The target is a DUF427 domain-containing protein. Its binding site combines several strands with neighbouring loops, and presents aromatic side chains alongside polar and charged ones.

The target sequence is: MGNKNSRPSAKSGGASMKSASWNGATLASSDKTEVVEGNQYFPPESLKREYLEASTTTSTCPWKGQAHYYNLKVDGKVNKDAAFYYPQPKDAAKQIKDHVAFWKGVTVK

The starting design, a 70-residue minibinder, is: DRDMRIYLRISRKIAVMEEDVRRGERLHRVIRVSREVLRVIEKNPGVPAPDRINQLNKLIAASEAMLAAR

Computed backbone of the complex, before any changes:
Amino acid sequence: MGNKNSRPSAKSGGASMKSASWNGATLASSDKTEVVEGNQYFPPESLKREYLEASTTTSTCPWKGQAHYYNLKVDGKVNKDAAFYYPQPKDAAKQIKDHVAFWKGVTVK
Amino acid sequence: DRDMRIYLRISRKIAVMEEDVRRGERLHRVIRVSREVLRVIEKNPGVPAPDRINQLNKLIAASEAMLAAR
């Protein structure tokens, strides 16, 4: 496996920048995402929280633990539960603690 | 347990379909089966798989794009 799965370290820059956008807004941008099951997980500090609204939805992944969700709100439009994260992941998923992945029509490049 | 069994079944189907898409094979089947798996996830809220739903939507989109290019 090449460097695509490298964790952030004290190395010089050059890491690939990833961004998530929906309805004309950038929701997150980072060169320190984690990739798990084909999903880009953005670190919590990279989120534009003005577009995020807490959701009461939860779900449970058998190996990652309980997922929590945000709604996206952009220009008066709402995308319910379109972001998810694991605040208390199981040991096998600890690297994505509080990292946020996007689905439901969010573009991640 | 039942939720883990469903999750693993979905995972195996996704792995097969990822290989089919890489080879450009059985693309109509990939679309159909991906939609069927999405319905299974929708009906089983105790097997939450936003990450898997995202993977399935990507498989559908890739298959549709490859078919359109032929």

All structures and binding effects described here are computed rather than measured. Helix 1 of the binder lies against the target loop containing Pro62 and Trp63, while helix 3 meets target Glu37, Asn39 and Trp103. Each variant is compared with the parent sequence, meaning the best design so far.

The first mutation, p.Asn54His, alters a helix 3 residue that hydrogen-bonds to target Asn39 and the Phe102 backbone and rests against Trp103. Predicted binding is reduced. The variant cannot be placed reliably on the target, possibly because an imidazole ring does not reproduce the hydrogen-bond geometry of the smaller amide.

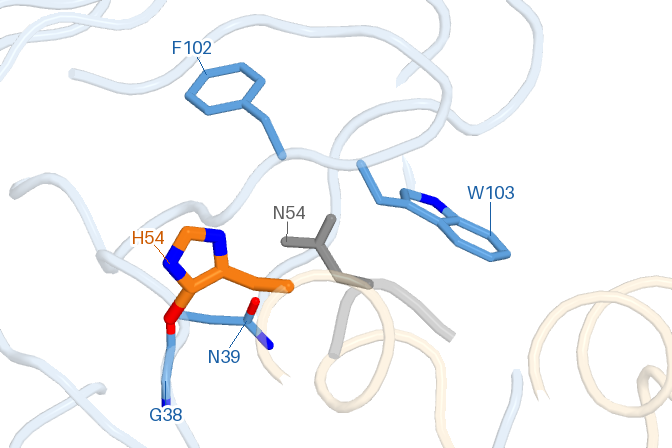
The p.Asn54His site, with the old side chain in gray, the new one in orange, and target Gly38, Asn39, Phe102 and Trp103 in blue. Only one of the repeated predictions is pictured each time, with dashes for its possible hydrogen bonds; only those that persist from model to model count as bonds in the text.

Binder Ala49, also in helix 3, has no steady target contact. With p.Ala49Asp, predicted binding is essentially unchanged, and the parent sequence is kept. The aspartate touches target Cys61 and forms a salt bridge with Lys64, but also approaches the negatively charged Glu37, so attraction and repulsion may cancel.

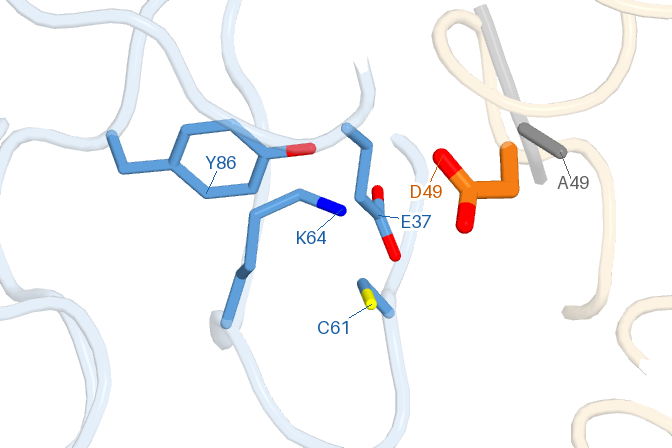
The p.Ala49Asp mutation beside target Glu37, Cys61, Lys64 and Tyr86.

In helix 1, p.Tyr7Phe removes the hydroxyl from a tyrosine that hydrogen-bonds to target Glu37 and Trp63 and lies across Cys61, Pro62 and Trp63. Computed binding goes down, and the bound arrangement becomes uncertain. Since the ring is preserved, the hydroxyl probably helps to anchor this helix.

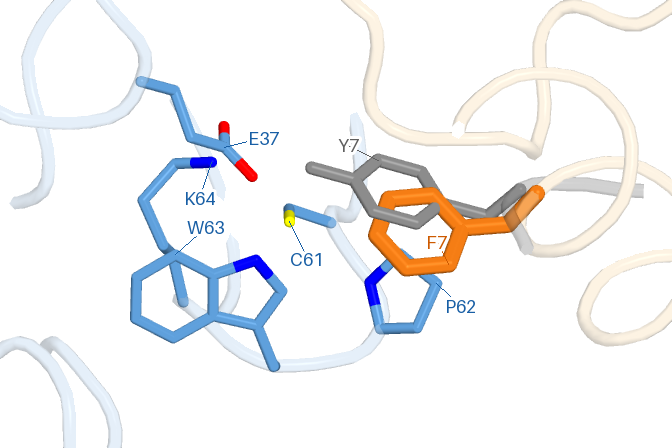
The p.Tyr7Phe variant overlaid on the parent pose, with target Glu37 and Cys61 to Lys64.

Nearby, p.Asp3Tyr replaces a binder residue that only grazes target Pro62. This variant scores below the parent sequence. It yields no dependable complex, and the marginal original contact does not explain the loss.

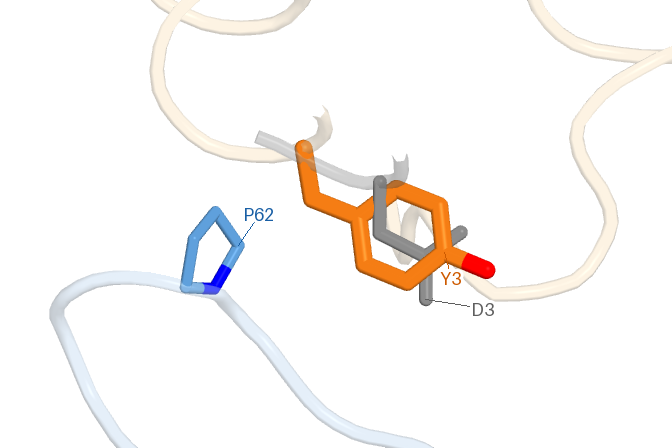
The p.Asp3Tyr mutation and target Pro62.

Binder Asp51, in helix 3, forms a salt bridge with target Lys64, hydrogen bonds with Tyr41 and Tyr86, and a backbone hydrogen bond to Asn39. It also touches target Phe84 and lies near the like charge of Glu37. The mutation p.Asp51Tyr is predicted to diminish binding sharply. No clear binding mode emerges, and the ring is probably too bulky for this polar niche.

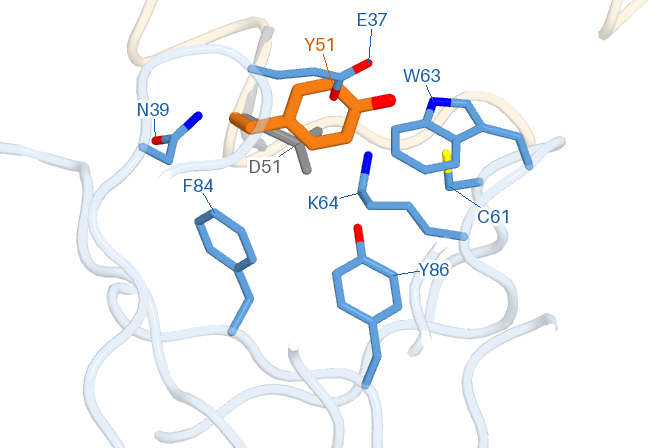
The p.Asp51Tyr variant superposed on the parent pose, among target Glu37, Asn39, Lys64, Phe84 and Tyr86.

At the same position, p.Asp51Gln exchanges the partner of target Lys64 and Tyr86 for a longer, neutral amide. Predicted binding is reduced. The new contacts are uncertain, but the extra methylene may carry the polar group beyond its hydrogen-bond partners.

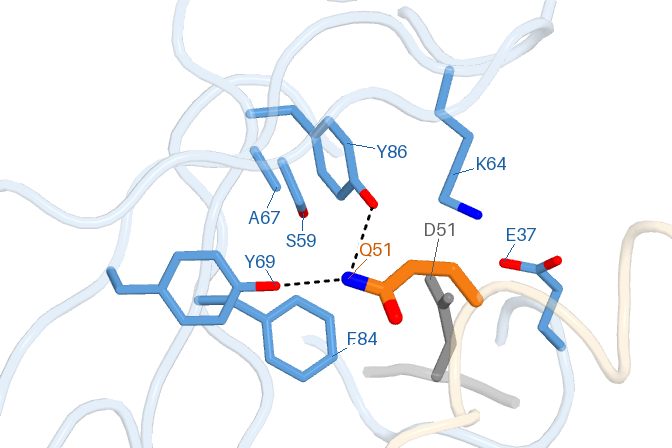
The p.Asp51Gln site with target Glu37, Lys64, Tyr69, Phe84 and Tyr86.

With p.Asn54Thr, a branched alcohol replaces the binder amide that links target Asn39 and the Phe102 backbone. Computed binding falls steeply, leaving no trustworthy model of the complex. Threonine can hydrogen-bond, but it may be too short to span these partners.

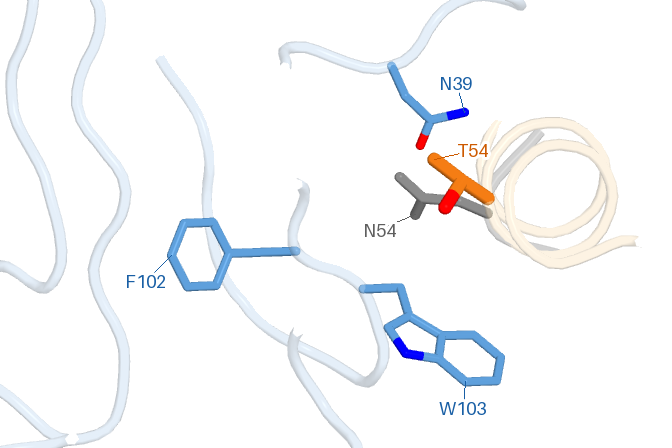
The p.Asn54Thr variant laid onto the parent pose, near target Asn39, Phe102 and Trp103.

The mutation p.Asp51Leu puts a hydrocarbon of similar shape where the binder carboxylate meets target Tyr41, Lys64 and Tyr86. It is predicted to destabilize the complex severely. The variant's placement is unresolved, though leucine would presumably leave these polar groups unsatisfied.

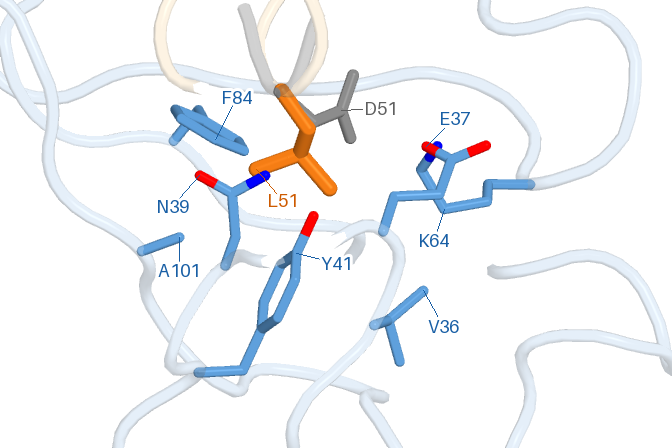
The p.Asp51Leu variant overlaid on the parent pose, with target Glu37, Asn39, Tyr41, Lys64 and Phe84.

In p.Asn54Trp, an indole takes the place of the amide that contacts target Asn39, Phe102 and Trp103. The variant scores far below the parent sequence and has no well-defined position on the target. Any aromatic packing apparently fails to compensate for losing a compact hydrogen-bonding group.

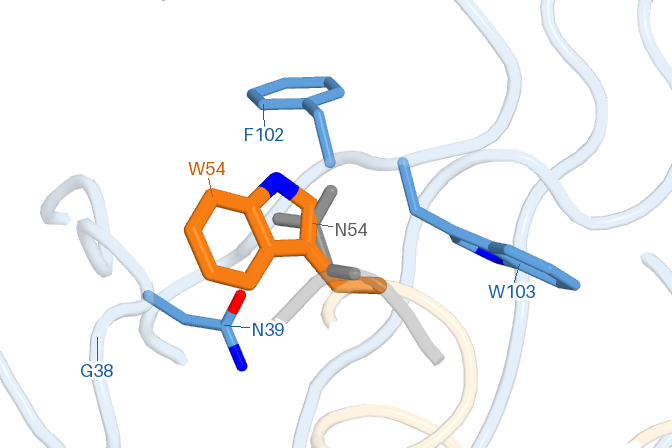
The p.Asn54Trp mutation with target Gly38, Asn39, Phe102 and Trp103.

The adjacent binder residue, Ile53, leans on target Trp103. The mutation p.Ile53Phe is predicted to boost binding greatly, and this variant becomes the parent sequence. Phe53 meets the same tryptophan, probably offering its indole a broader, flatter surface than isoleucine does. The surrounding contacts also shift: binder Ala49 now reaches target Trp103, while binder Asp51 and Asn54 lose their packing against target Phe84 and Trp103, respectively.

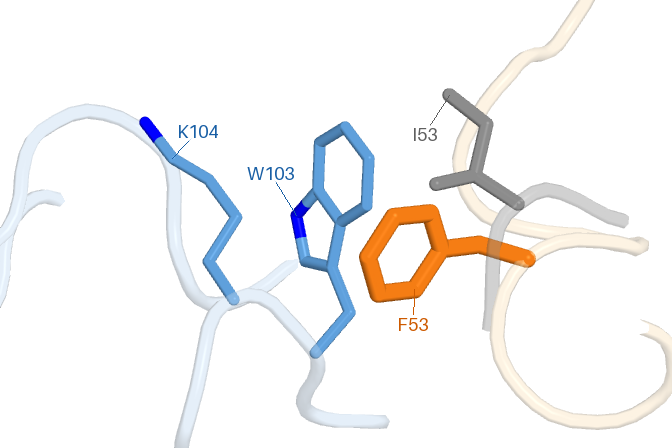
The p.Ile53Phe mutation next to target Trp103 and Lys104.

In this background, p.Asp51Asn neutralizes a binder residue that pairs with target Lys64, hydrogen-bonds to Asn39 and Tyr86, and sits near Glu37. Predicted binding is improved, and the mutation joins p.Ile53Phe in the parent sequence. Asn51 gives up the salt bridge but keeps the bond to target Tyr86 and its backbone bond to Asn39, while binder Pro48 gains contact with target Ser59. Relief of repulsion from Glu37 likely outweighs the lost ion pair. Glutamine and leucine are also neutral, so their results, albeit in the earlier background, suggest that size and polarity must be preserved.

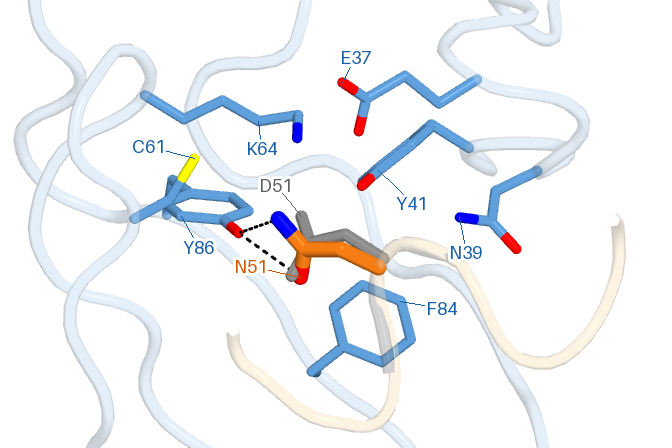
The p.Asp51Asn site among target Glu37, Asn39, Tyr41, Lys64 and Tyr86.

Binder Pro48, in the loop before helix 3, now rests along target Ser59, Thr60 and Cys61. With p.Pro48Asp, computed binding goes down markedly. The aspartate touches target Cys61, forms a salt bridge with Lys64 and hydrogen-bonds to Tyr86, but comes close to Glu37. Among other rearrangements, binder Tyr7 switches a hydrogen bond from target Lys64 to Trp63, and binder Ala49 leaves target Trp103. The new polar contacts seem not to repay the repulsion and the loss of proline's rigidity and packing.

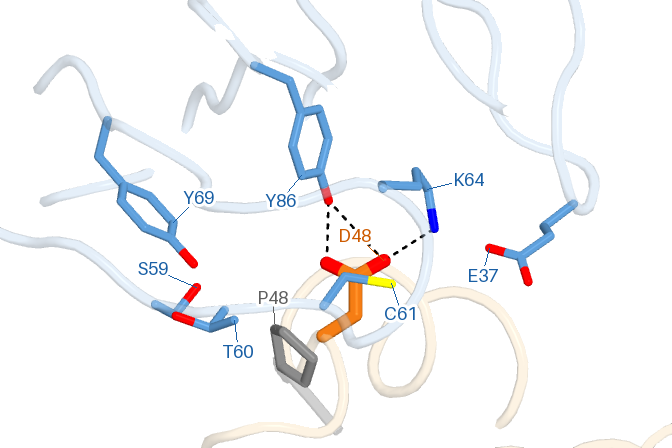
The p.Pro48Asp mutation with target Glu37, Ser59, Thr60, Cys61, Lys64 and Tyr86.

The mutation p.Tyr7Thr shortens a binder side chain that, in the present parent sequence, hydrogen-bonds to target Glu37 and Lys64 and covers Cys61 to Trp63. Predicted binding is greatly reduced, and the complex cannot be modelled with confidence. Taken with p.Tyr7Phe, this suggests that the position needs both a ring against the loop and a hydroxyl held at the ring's far end.

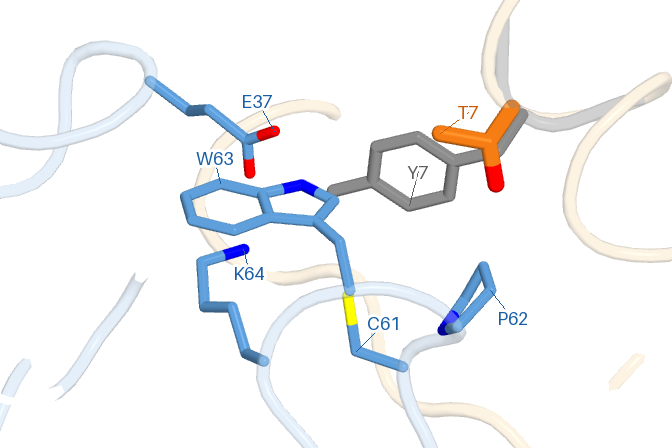
The p.Tyr7Thr variant superposed on the parent pose, beside target Glu37 and Cys61 to Lys64.

Next, p.Ala49Asp is introduced again, now replacing an alanine that touches target Trp103. The variant scores far below the parent sequence. Asp49 merely brushes target Cys61 and Lys64, without a salt bridge, and binder Pro48 loses contact with target Thr60 and Cys61, although hydrogen bonds appear elsewhere. A mutation tolerated earlier is thus costly here, probably because the alanine has since acquired a packing role.

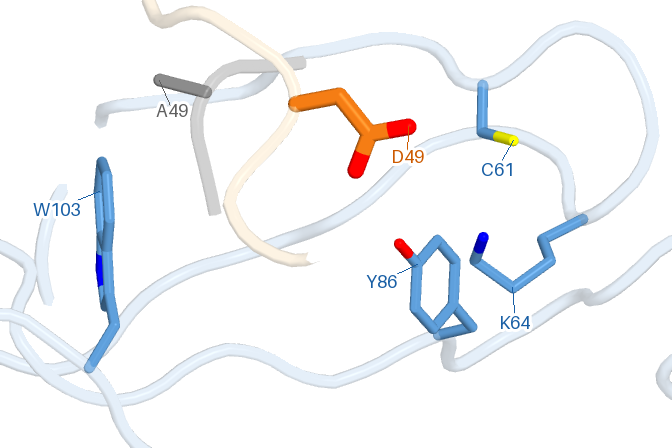
The p.Ala49Asp site with target Cys61, Lys64, Tyr86 and Trp103.

The mutation p.Asn54His also recurs, at a binder residue still hydrogen-bonded to target Asn39 and the Phe102 backbone. It is predicted to destabilize the complex substantially, and again no reliable arrangement is found. Because Asn54 no longer lies against target Trp103 in this parent, its hydrogen bonds are the likelier reason for its importance.

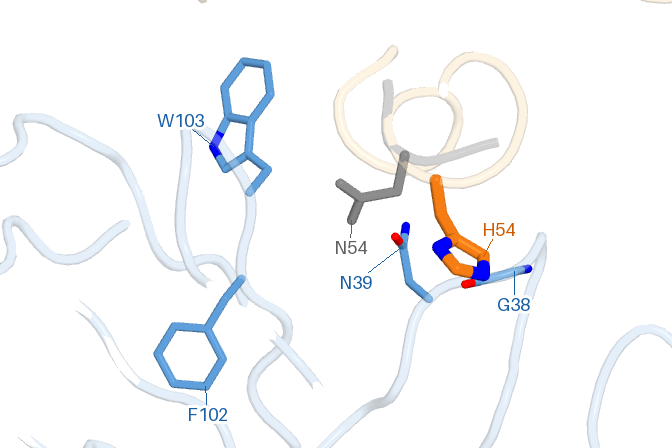
The p.Asn54His mutation alongside target Gly38, Asn39, Phe102 and Trp103.

With p.Pro48Arg, a long, positively charged side chain replaces the proline lying on target Ser59 to Cys61. Computed binding drops sharply, and the new contacts cannot be assigned with confidence. Since both charges fare poorly here, proline's compact shape and constrained backbone are probably what matter.

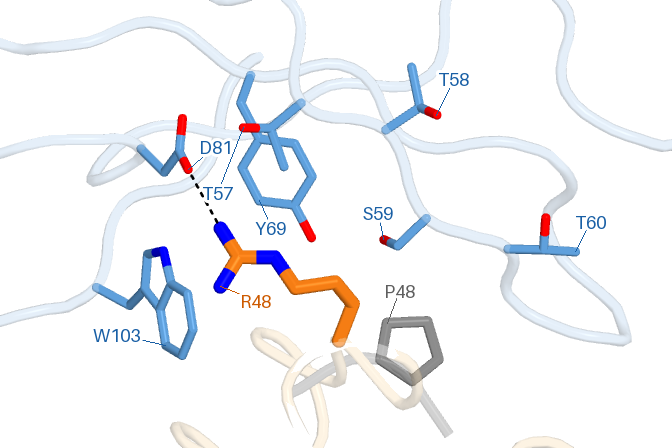
The p.Pro48Arg site with target Thr57 to Thr60, Tyr69, Asp81 and Trp103.

The best design overall carries p.Ile53Phe and p.Asp51Asn. It scores far above the starting design, and its interface is predicted with confidence.

Its sequence is: DRDMRIYLRISRKIAVMEEDVRRGERLHRVIRVSREVLRVIEKNPGVPAPNRFNQLNKLIAASEAMLAAR

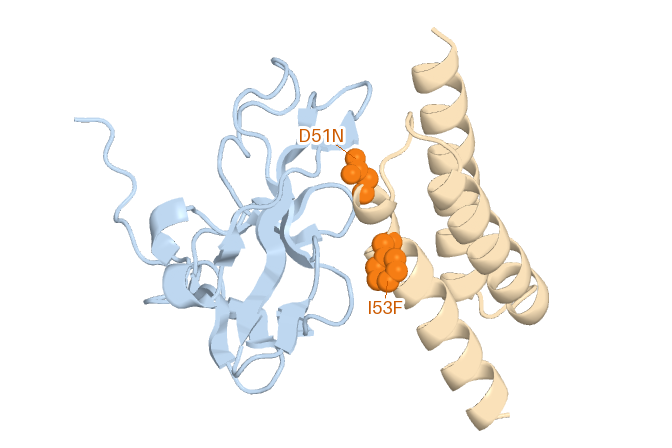
The final complex, with the target in pale blue, the binder in pale orange, and the side chains introduced by p.Asp51Asn and p.Ile53Phe as orange spheres.

Against this target, the predictions favor a binder that surrounds target Trp103 with nonpolar surface, supplied by Ala49, Pro50 (which is not varied here) and an aromatic ring at position 53. They favor short amides at binder positions 51 and 54: Asn51 reaches target Tyr86 without placing negative charge near Glu37, and Asn54 links target Asn39 to the Phe102 backbone. Target Glu37 is instead met by a salt bridge from binder Arg52 and a hydrogen bond from binder Tyr7, whose ring covers the target loop around Pro62, while proline is preferred at binder position 48. The changes to avoid, by the same predictions, are charged residues at 48, aspartate at 49 once Phe53 is present, longer or hydrophobic side chains at 51, replacement of Asn54, tyrosine at 3, and loss of either the ring or the hydroxyl of Tyr7.